Biochemist: A phenylalanine lies on one strand of our target, an NTF2 domain-containing protein from Physalacriaceae, within the site covered by a helical minibinder.

The target sequence is MVAYEPPANASPIVQTFAAYINALGAFDSEGISANLDDEAFEFNVLPQAMATVKWKKQEYVAHLQETVFVTLNGGLSMTVHEIIEADNALAVYLQTDGMSKLGTPFNNEYVFMVRFVPSKMPGELPKIGMCKVFGNSAFSRDFRAEEEKKKEAK

The starting binder is SEELEELAEILREELEILIRMYEKAAEKGANGDKEGEFQAAGLKLVINRTSRALREVLAEIEANS

Modelled complex:
Amino acid sequence: MVAYEPPANASPIVQTFAAYINALGAFDSEGISANLDDEAFEFNVLPQAMATVKWKKQEYVAHLQETVFVTLNGGLSMTVHEIIEADNALAVYLQTDGMSKLGTPFNNEYVFMVRFVPSKMPGELPKIGMCKVFGNSAFSRDFRAEEEKKKEAK
Amino acid sequence: SEELEELAEILREELEILIRMYEKAAEKGANGDKEGEFQAAGLKLVINRTSRALREVLAEIEANS
């Protein structure tokens, strides 16, 4: 598993994103939660045509624990291809690389569009207040189909 | 294959939606709206990734024909 290493002089919001995405890759629920704002956080998968859901912080973390961490084997490597930084917002193009517990490669590409809110504690980094994620639907369908085939073969 | 044709259609539909979202954001950005400018830039990343995924599926369809 390879973590994302931000530049030494990364902005506060890039530092928060790096901590969040690396905790996600490590399947570290506490590390994920530490970077998400308790009140504002909302997670969306887009576009809407994919029957997306909106999750508050606790729903999002529970979903990761019940699906992602159960399906995948021990973590994900994170490769950041591009970051577009704006005032309190990031658009990040990245790739995940891993393996399901059934031996199916998980190599999806994502764009994360992220908004940040100020931390309530002095000296702490800003936290994520909203996250919209665009995945590769073709990959996702292929991955699910292969997983179903392997389950039936057992 | 029928599976590949279905994947291509999904990607075409997603790309159509993304382009409409991009055009709205880009117009706001052209009028000085900084949020529109950011959204357009982020949507370009998504459109570029989605377009590449579609080309790969279409190339695979051609290779199997």

How do they fit together?

Structural biologist: That phenylalanine is the target's F134. Binder helix 2 lies across the surrounding strands, while helix 1 runs past the target's P47 loop and the helix carrying S137, A138 and R141. All structures and binding outcomes here are computed, not measured.

Biochemist: What does E6I/Q39E do to the binder?

Structural biologist: Binder E6 forms a salt bridge with target R141, and Q39 grazes target M113 and R115. Predicted binding is improved, and this variant becomes the running best. I6 has no lasting contact, but E39 pairs with target R115 and K132, and binder F38 now reaches R115. An acid plausibly suits that basic patch, though neither replacement is tested alone.

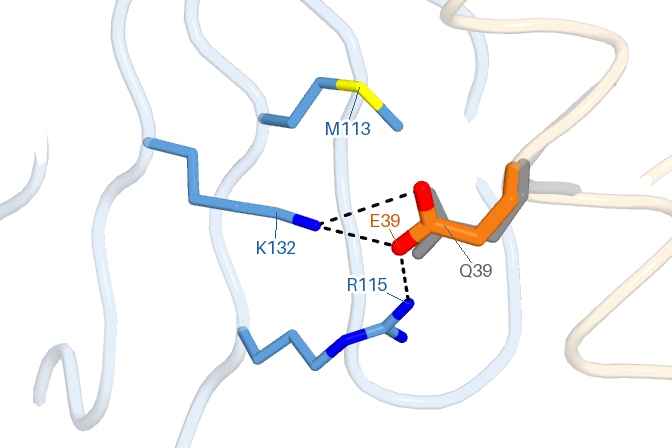
Q39E is shown near M113, R115 and K132, with the old side chain gray, the new one orange and target residues blue. Dashes in these pictures mark polar contacts in a single prediction; the text counts only contacts that most of the models share.

Biochemist: And I10L, in helix 1?

Structural biologist: I10 rests against target R141. Predicted binding is unchanged, so I10 stays. The leucine leans on target S137 instead, apparently an even trade.

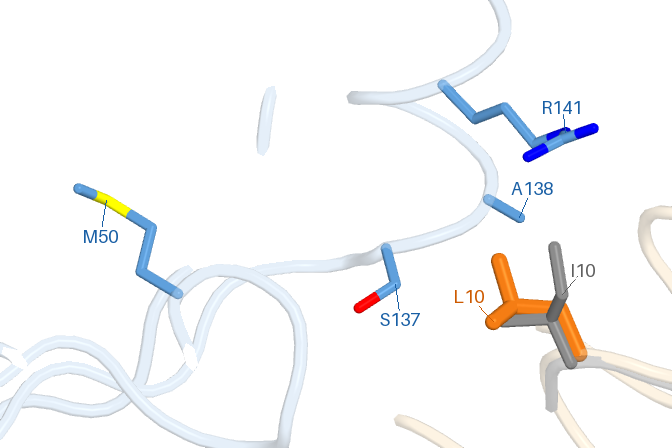
I10L is shown with target M50, S137, A138 and R141.

Biochemist: What about L43A?

Structural biologist: L43 sits against target F134. The replacement is expected to hurt greatly. Alanine has no steady partner, and binder R49 loses its packing against target G135, although binder I17 gains target P47. Leucine may help enclose the aromatic ring or support the binder's own fold.

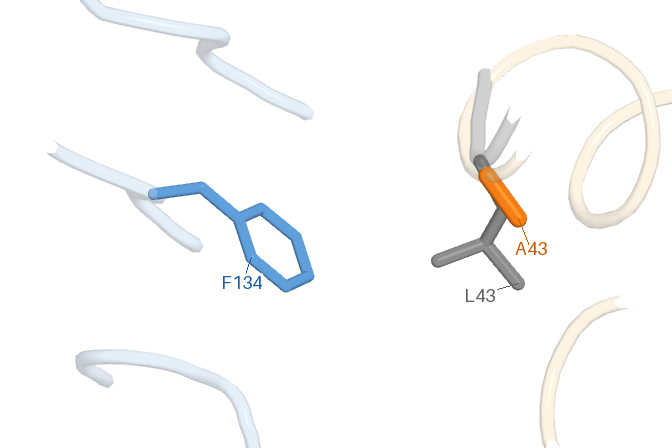
L43A is shown beside target F134.

Biochemist: How does E35K/R52K fare?

Structural biologist: E35 pairs with target R115, while R52 hydrogen-bonds to target Y93 and forms a salt bridge with E109. Predicted binding is weaker. K35 puts a positive charge beside R115, K52 has no lasting contact, and binder A41 leaves target I84. Repulsion is a reasonable suspect, but the replacements are not separated.

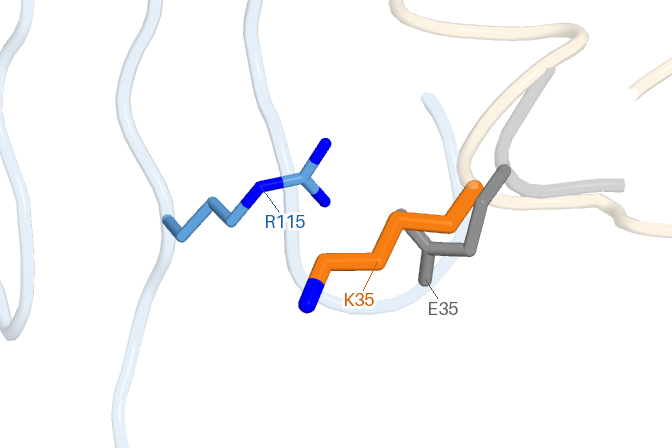
E35K is shown beside target R115.

Biochemist: What happens with E14T?

Structural biologist: E14 touches target P47 and hydrogen-bonds to target S137. This variant is far less likely to bind, by the model. Threonine keeps the proline contact but loses the hydrogen bond, and binder R49 loses its bonds to the backbone of target E109 and F134. Glutamate's reach and carboxylate probably help seat the binder.

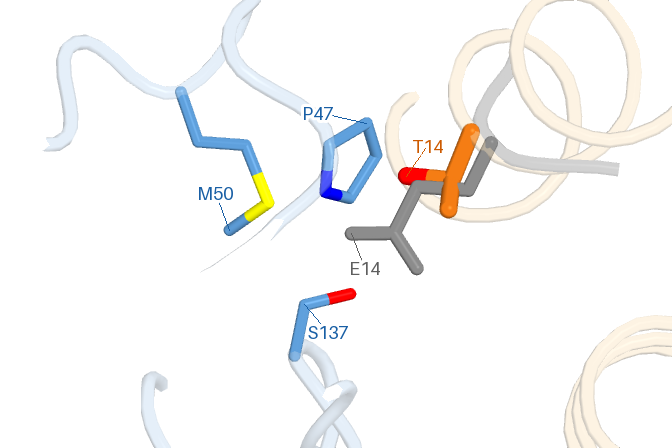
E14T is shown with target P47, M50 and S137.

Biochemist: And L11G/F38W?

Structural biologist: L11 contacts target A138, and F38 spreads over target A86, A89, L90, A91, M113 and R115. The pair is predicted to diminish binding. G11 loses its contact, while W38 keeps most of the patch, exchanging A91 for V114. Glycine may loosen helix 1, or the larger ring may fit less well.

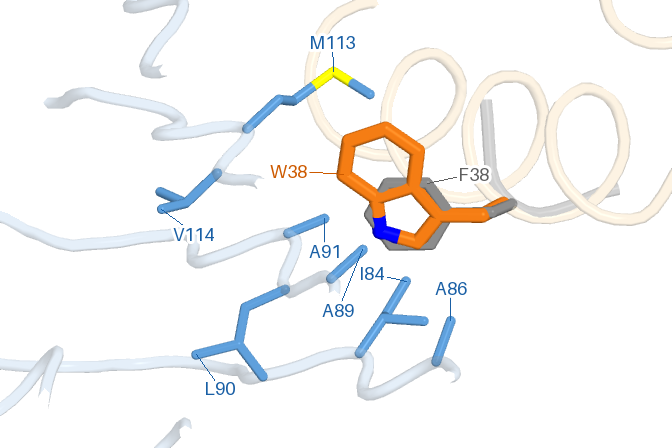
F38W is shown with target I84, A86, A89, L90, A91, M113 and V114.

Biochemist: What about G42V/V46A, both in helix 2?

Structural biologist: G42 only skims target A91, V111 and M113, and V46 lies against target V111 and F134. Predicted binding is reduced. V42 meets A91, M113 and F134, and A46 keeps the old partners. However, binder E39 loses its bridge to target R115, A41 loses target I84, and R49 loses packing against target G135. Bulk at 42 may lift the helix, though the smaller residue at 46 could contribute.

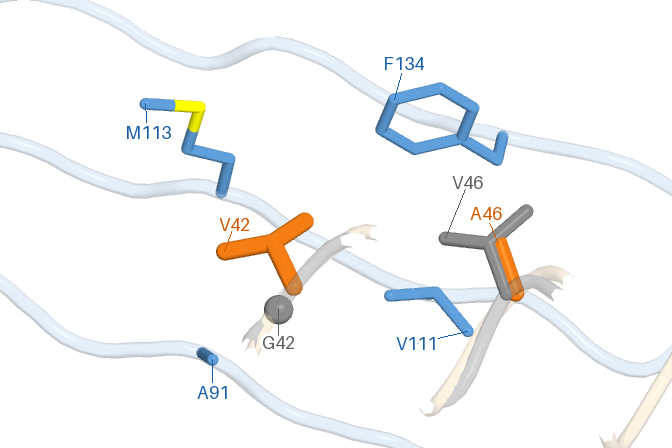
G42V and V46A are shown with target A91, V111, M113 and F134.

Biochemist: How does E39D/R49P turn out?

Structural biologist: E39 pairs with target R115 and K132. R49 lies along target Y93, E109, G135 and N136, hydrogen-bonding to the backbone of E109, F134 and G135. The combination is expected to hurt. The shorter D39 retains only R115, P49 just brushes E109, and binder E35 loses its salt bridge. Proline also tends to disrupt helices, so either replacement could be responsible.

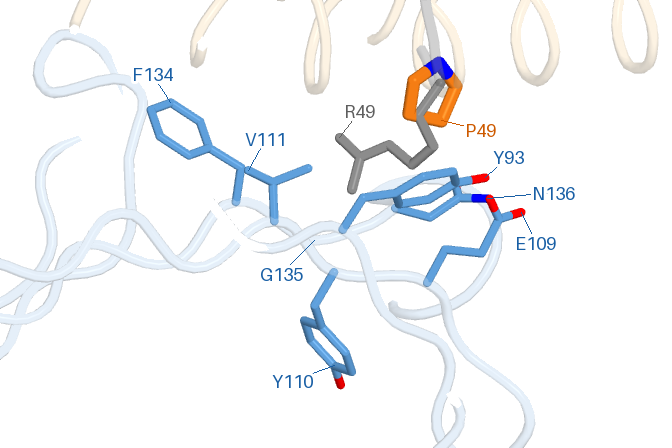
R49P is shown with target Y93, E109, Y110, V111, F134, G135 and N136.

Biochemist: And I10V/A53K?

Structural biologist: I10 leans on target R141, and A53 has only a glancing contact with target N136. Predicted binding is weaker. V10 hardly reaches R141, K53 comes no closer to a real contact, and binder R49 loses packing against target G135. Reduced packing may explain it, but I cannot assign it to either replacement.

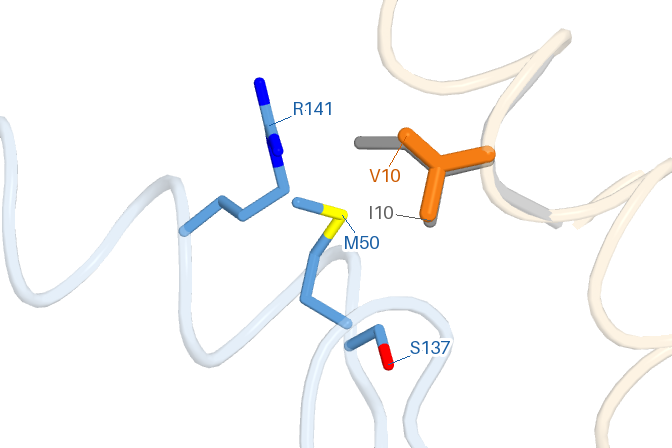
I10V is shown with target M50, S137 and R141.

Biochemist: What if L43A comes with R49K?

Structural biologist: L43 touches target F134, and R49 has its network of backbone hydrogen bonds. The variant is less likely to bind, by the model. A43 again has no steady partner. K49 lies along target Y93, E109, Y110 and V111, keeping a backbone bond only to G135. Since L43A alone is predicted to hurt greatly, this does not show that lysine is harmful.

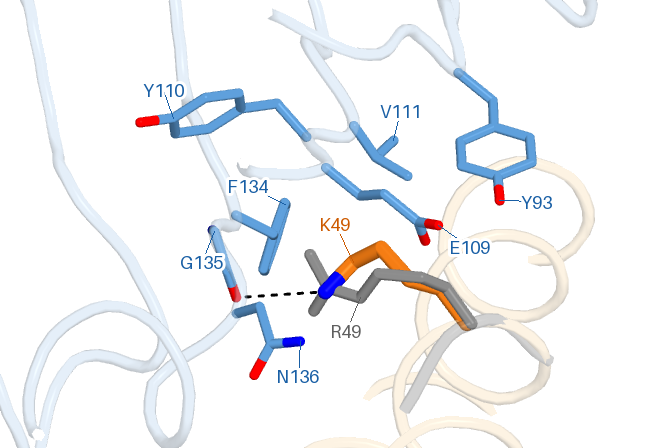
R49K is shown with target Y93, E109, Y110, V111, F134, G135 and N136.

Biochemist: What does G42K do?

Structural biologist: G42 sits just within reach of target A91, V111 and M113. Predicted binding is sharply reduced. The model finds no reliable placement for the binder, so there are no new contacts to describe. A long, charged side chain probably cannot fit where the helix passes so close to nonpolar strands, consistent with the suspected crowding by valine.

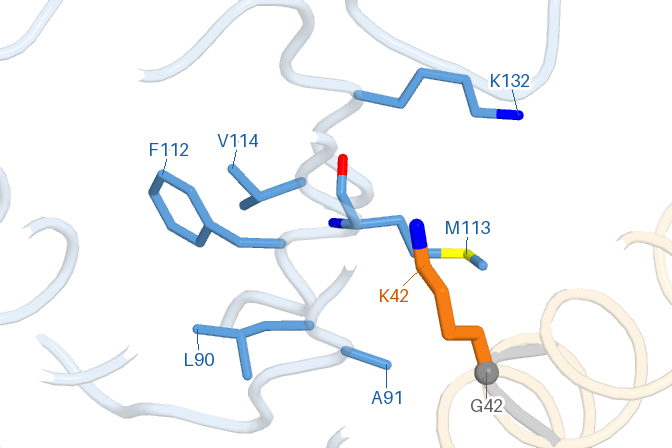
G42K is laid onto the earlier design's pose, with target L90, A91, F112, M113, V114 and K132.

Biochemist: And R49M?

Structural biologist: R49 contacts target Y93 and N136 and bonds to the backbone of E109, F134 and G135. Predicted binding is stronger, and M49 joins I6 and E39 in the running best. Methionine gives up the hydrogen bonds and settles against target E109, Y110, V111, F134 and G135. A long, flexible, nonpolar chain may fill this spot without the cost of burying a charge. Binder L11 loses target A138 and L43 loses F134, so that contact alone may not explain the L43A result.

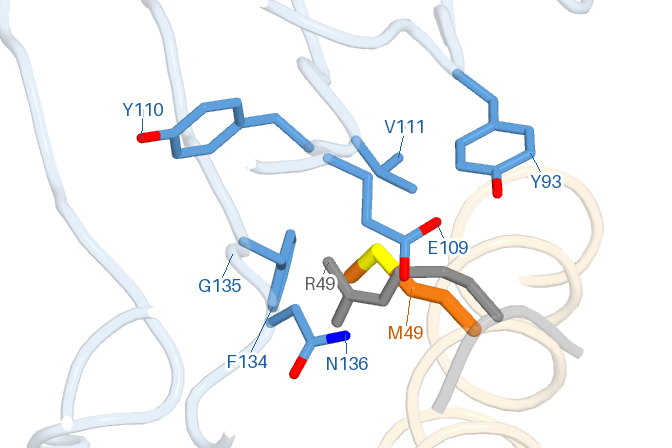
R49M is shown with target Y93, E109, Y110, V111, F134, G135 and N136.

Biochemist: How about L18V on that background?

Structural biologist: L18 contacts target P47 and F134. Predicted binding holds level, and L18 stays. Valine keeps those partners, while binder L11, I17 and M21 pick up target A138, P47 and F134, respectively. The neighbors may compensate for the smaller side chain.

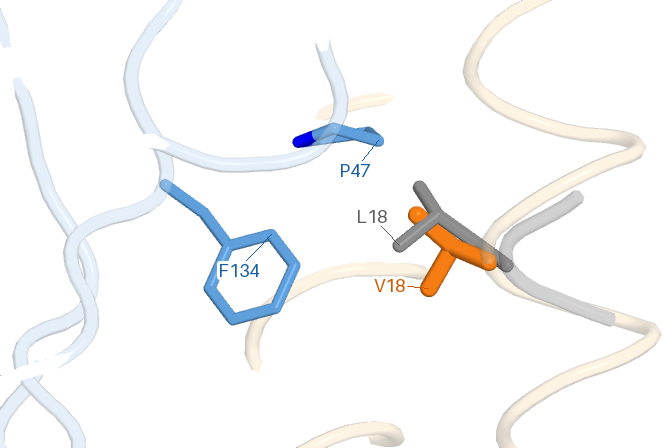
L18V is shown with target P47 and F134.

Biochemist: What about E14L?

Structural biologist: E14 still touches target P47 and hydrogen-bonds to target S137. The replacement is predicted to diminish binding greatly. Leucine, like threonine, keeps the proline contact but lacks the bond to S137, which suggests that packing cannot substitute for this polar interaction.

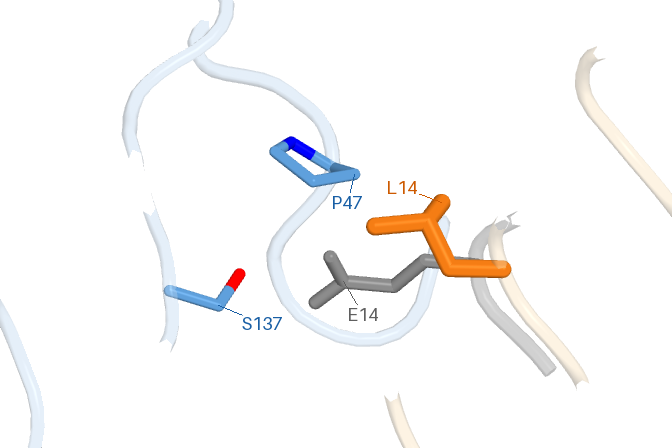
E14L is shown with target P47 and S137.

Biochemist: And L7I/R52E?

Structural biologist: L7 rests on target A138, and R52 engages target Y93 and E109. Predicted binding is essentially the same, so neither replacement is kept. I7 still meets A138, E52 has no lasting contact, and binder M49 picks up Y93. The arginine's polar contacts seem dispensable here, perhaps because methionine compensates.

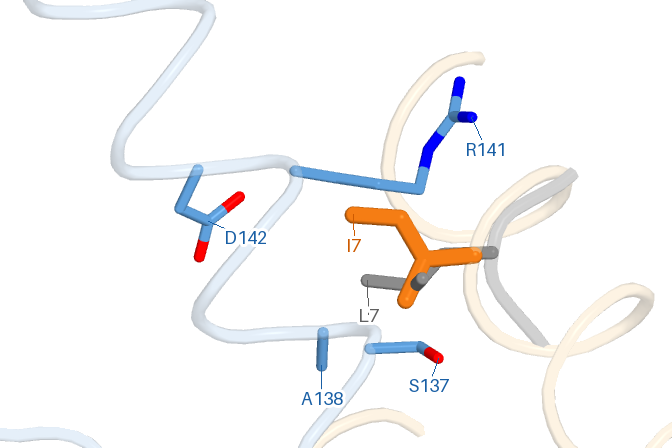
L7I is shown with target S137, A138, R141 and D142.

Biochemist: What does I10L do with M49 present?

Structural biologist: I10 remains against target R141. Predicted binding is again unchanged, and I10 stays. Leucine only grazes target S137 and R141, suggesting that close packing there matters little.

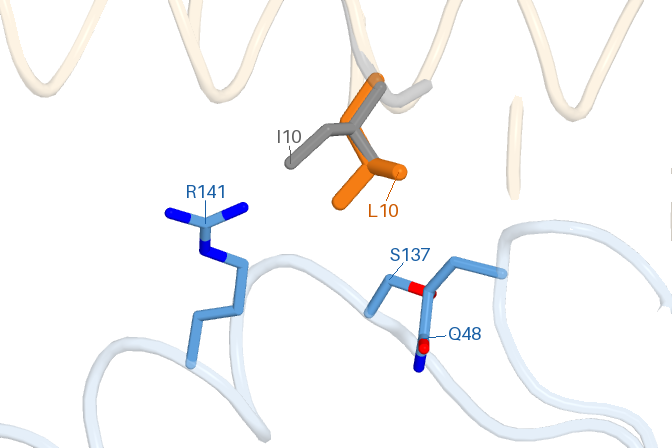
I10L is shown with target Q48, S137 and R141.

Biochemist: Which design is best overall?

Structural biologist: It is E6I/Q39E/R49M, with a confidently modelled interface and much stronger predicted binding than the start.

Its sequence is SEELEILAEILREELEILIRMYEKAAEKGANGDKEGEFEAAGLKLVINMTSRALREVLAEIEANS

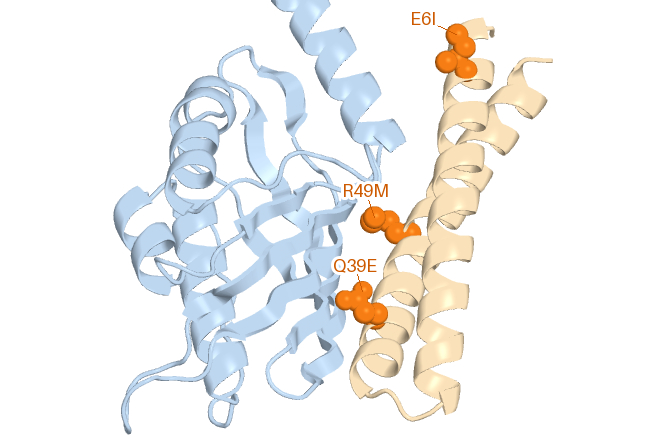
The final complex shows the target in pale blue, the binder in pale orange and side chains that differ from the start as orange spheres.

Biochemist: So what does this target want from a binder?

Structural biologist: The predictions favor a nonpolar helix face lying close against the strands. Binder F38 covers the patch around target A91 and M113, A41 and L45 meet target I84, and V46 and M49 meet target V111 and F134. They favor glycine at 42, leucine over alanine at 43, and methionine over arginine at 49. On the polar side, they favor glutamate at 14 for target S137 and, with less certainty, glutamates at 35 and 39 beside target R115. Binder positions 7, 10, 18 and 52 tolerate some variation. The clearest things to avoid are lysine at 42, alanine at 43 and losing the hydrogen bond at 14. Positive charge at 35, and glycine at 11 or proline at 49 within the helices, also look unfavorable, though that evidence comes only from combined replacements.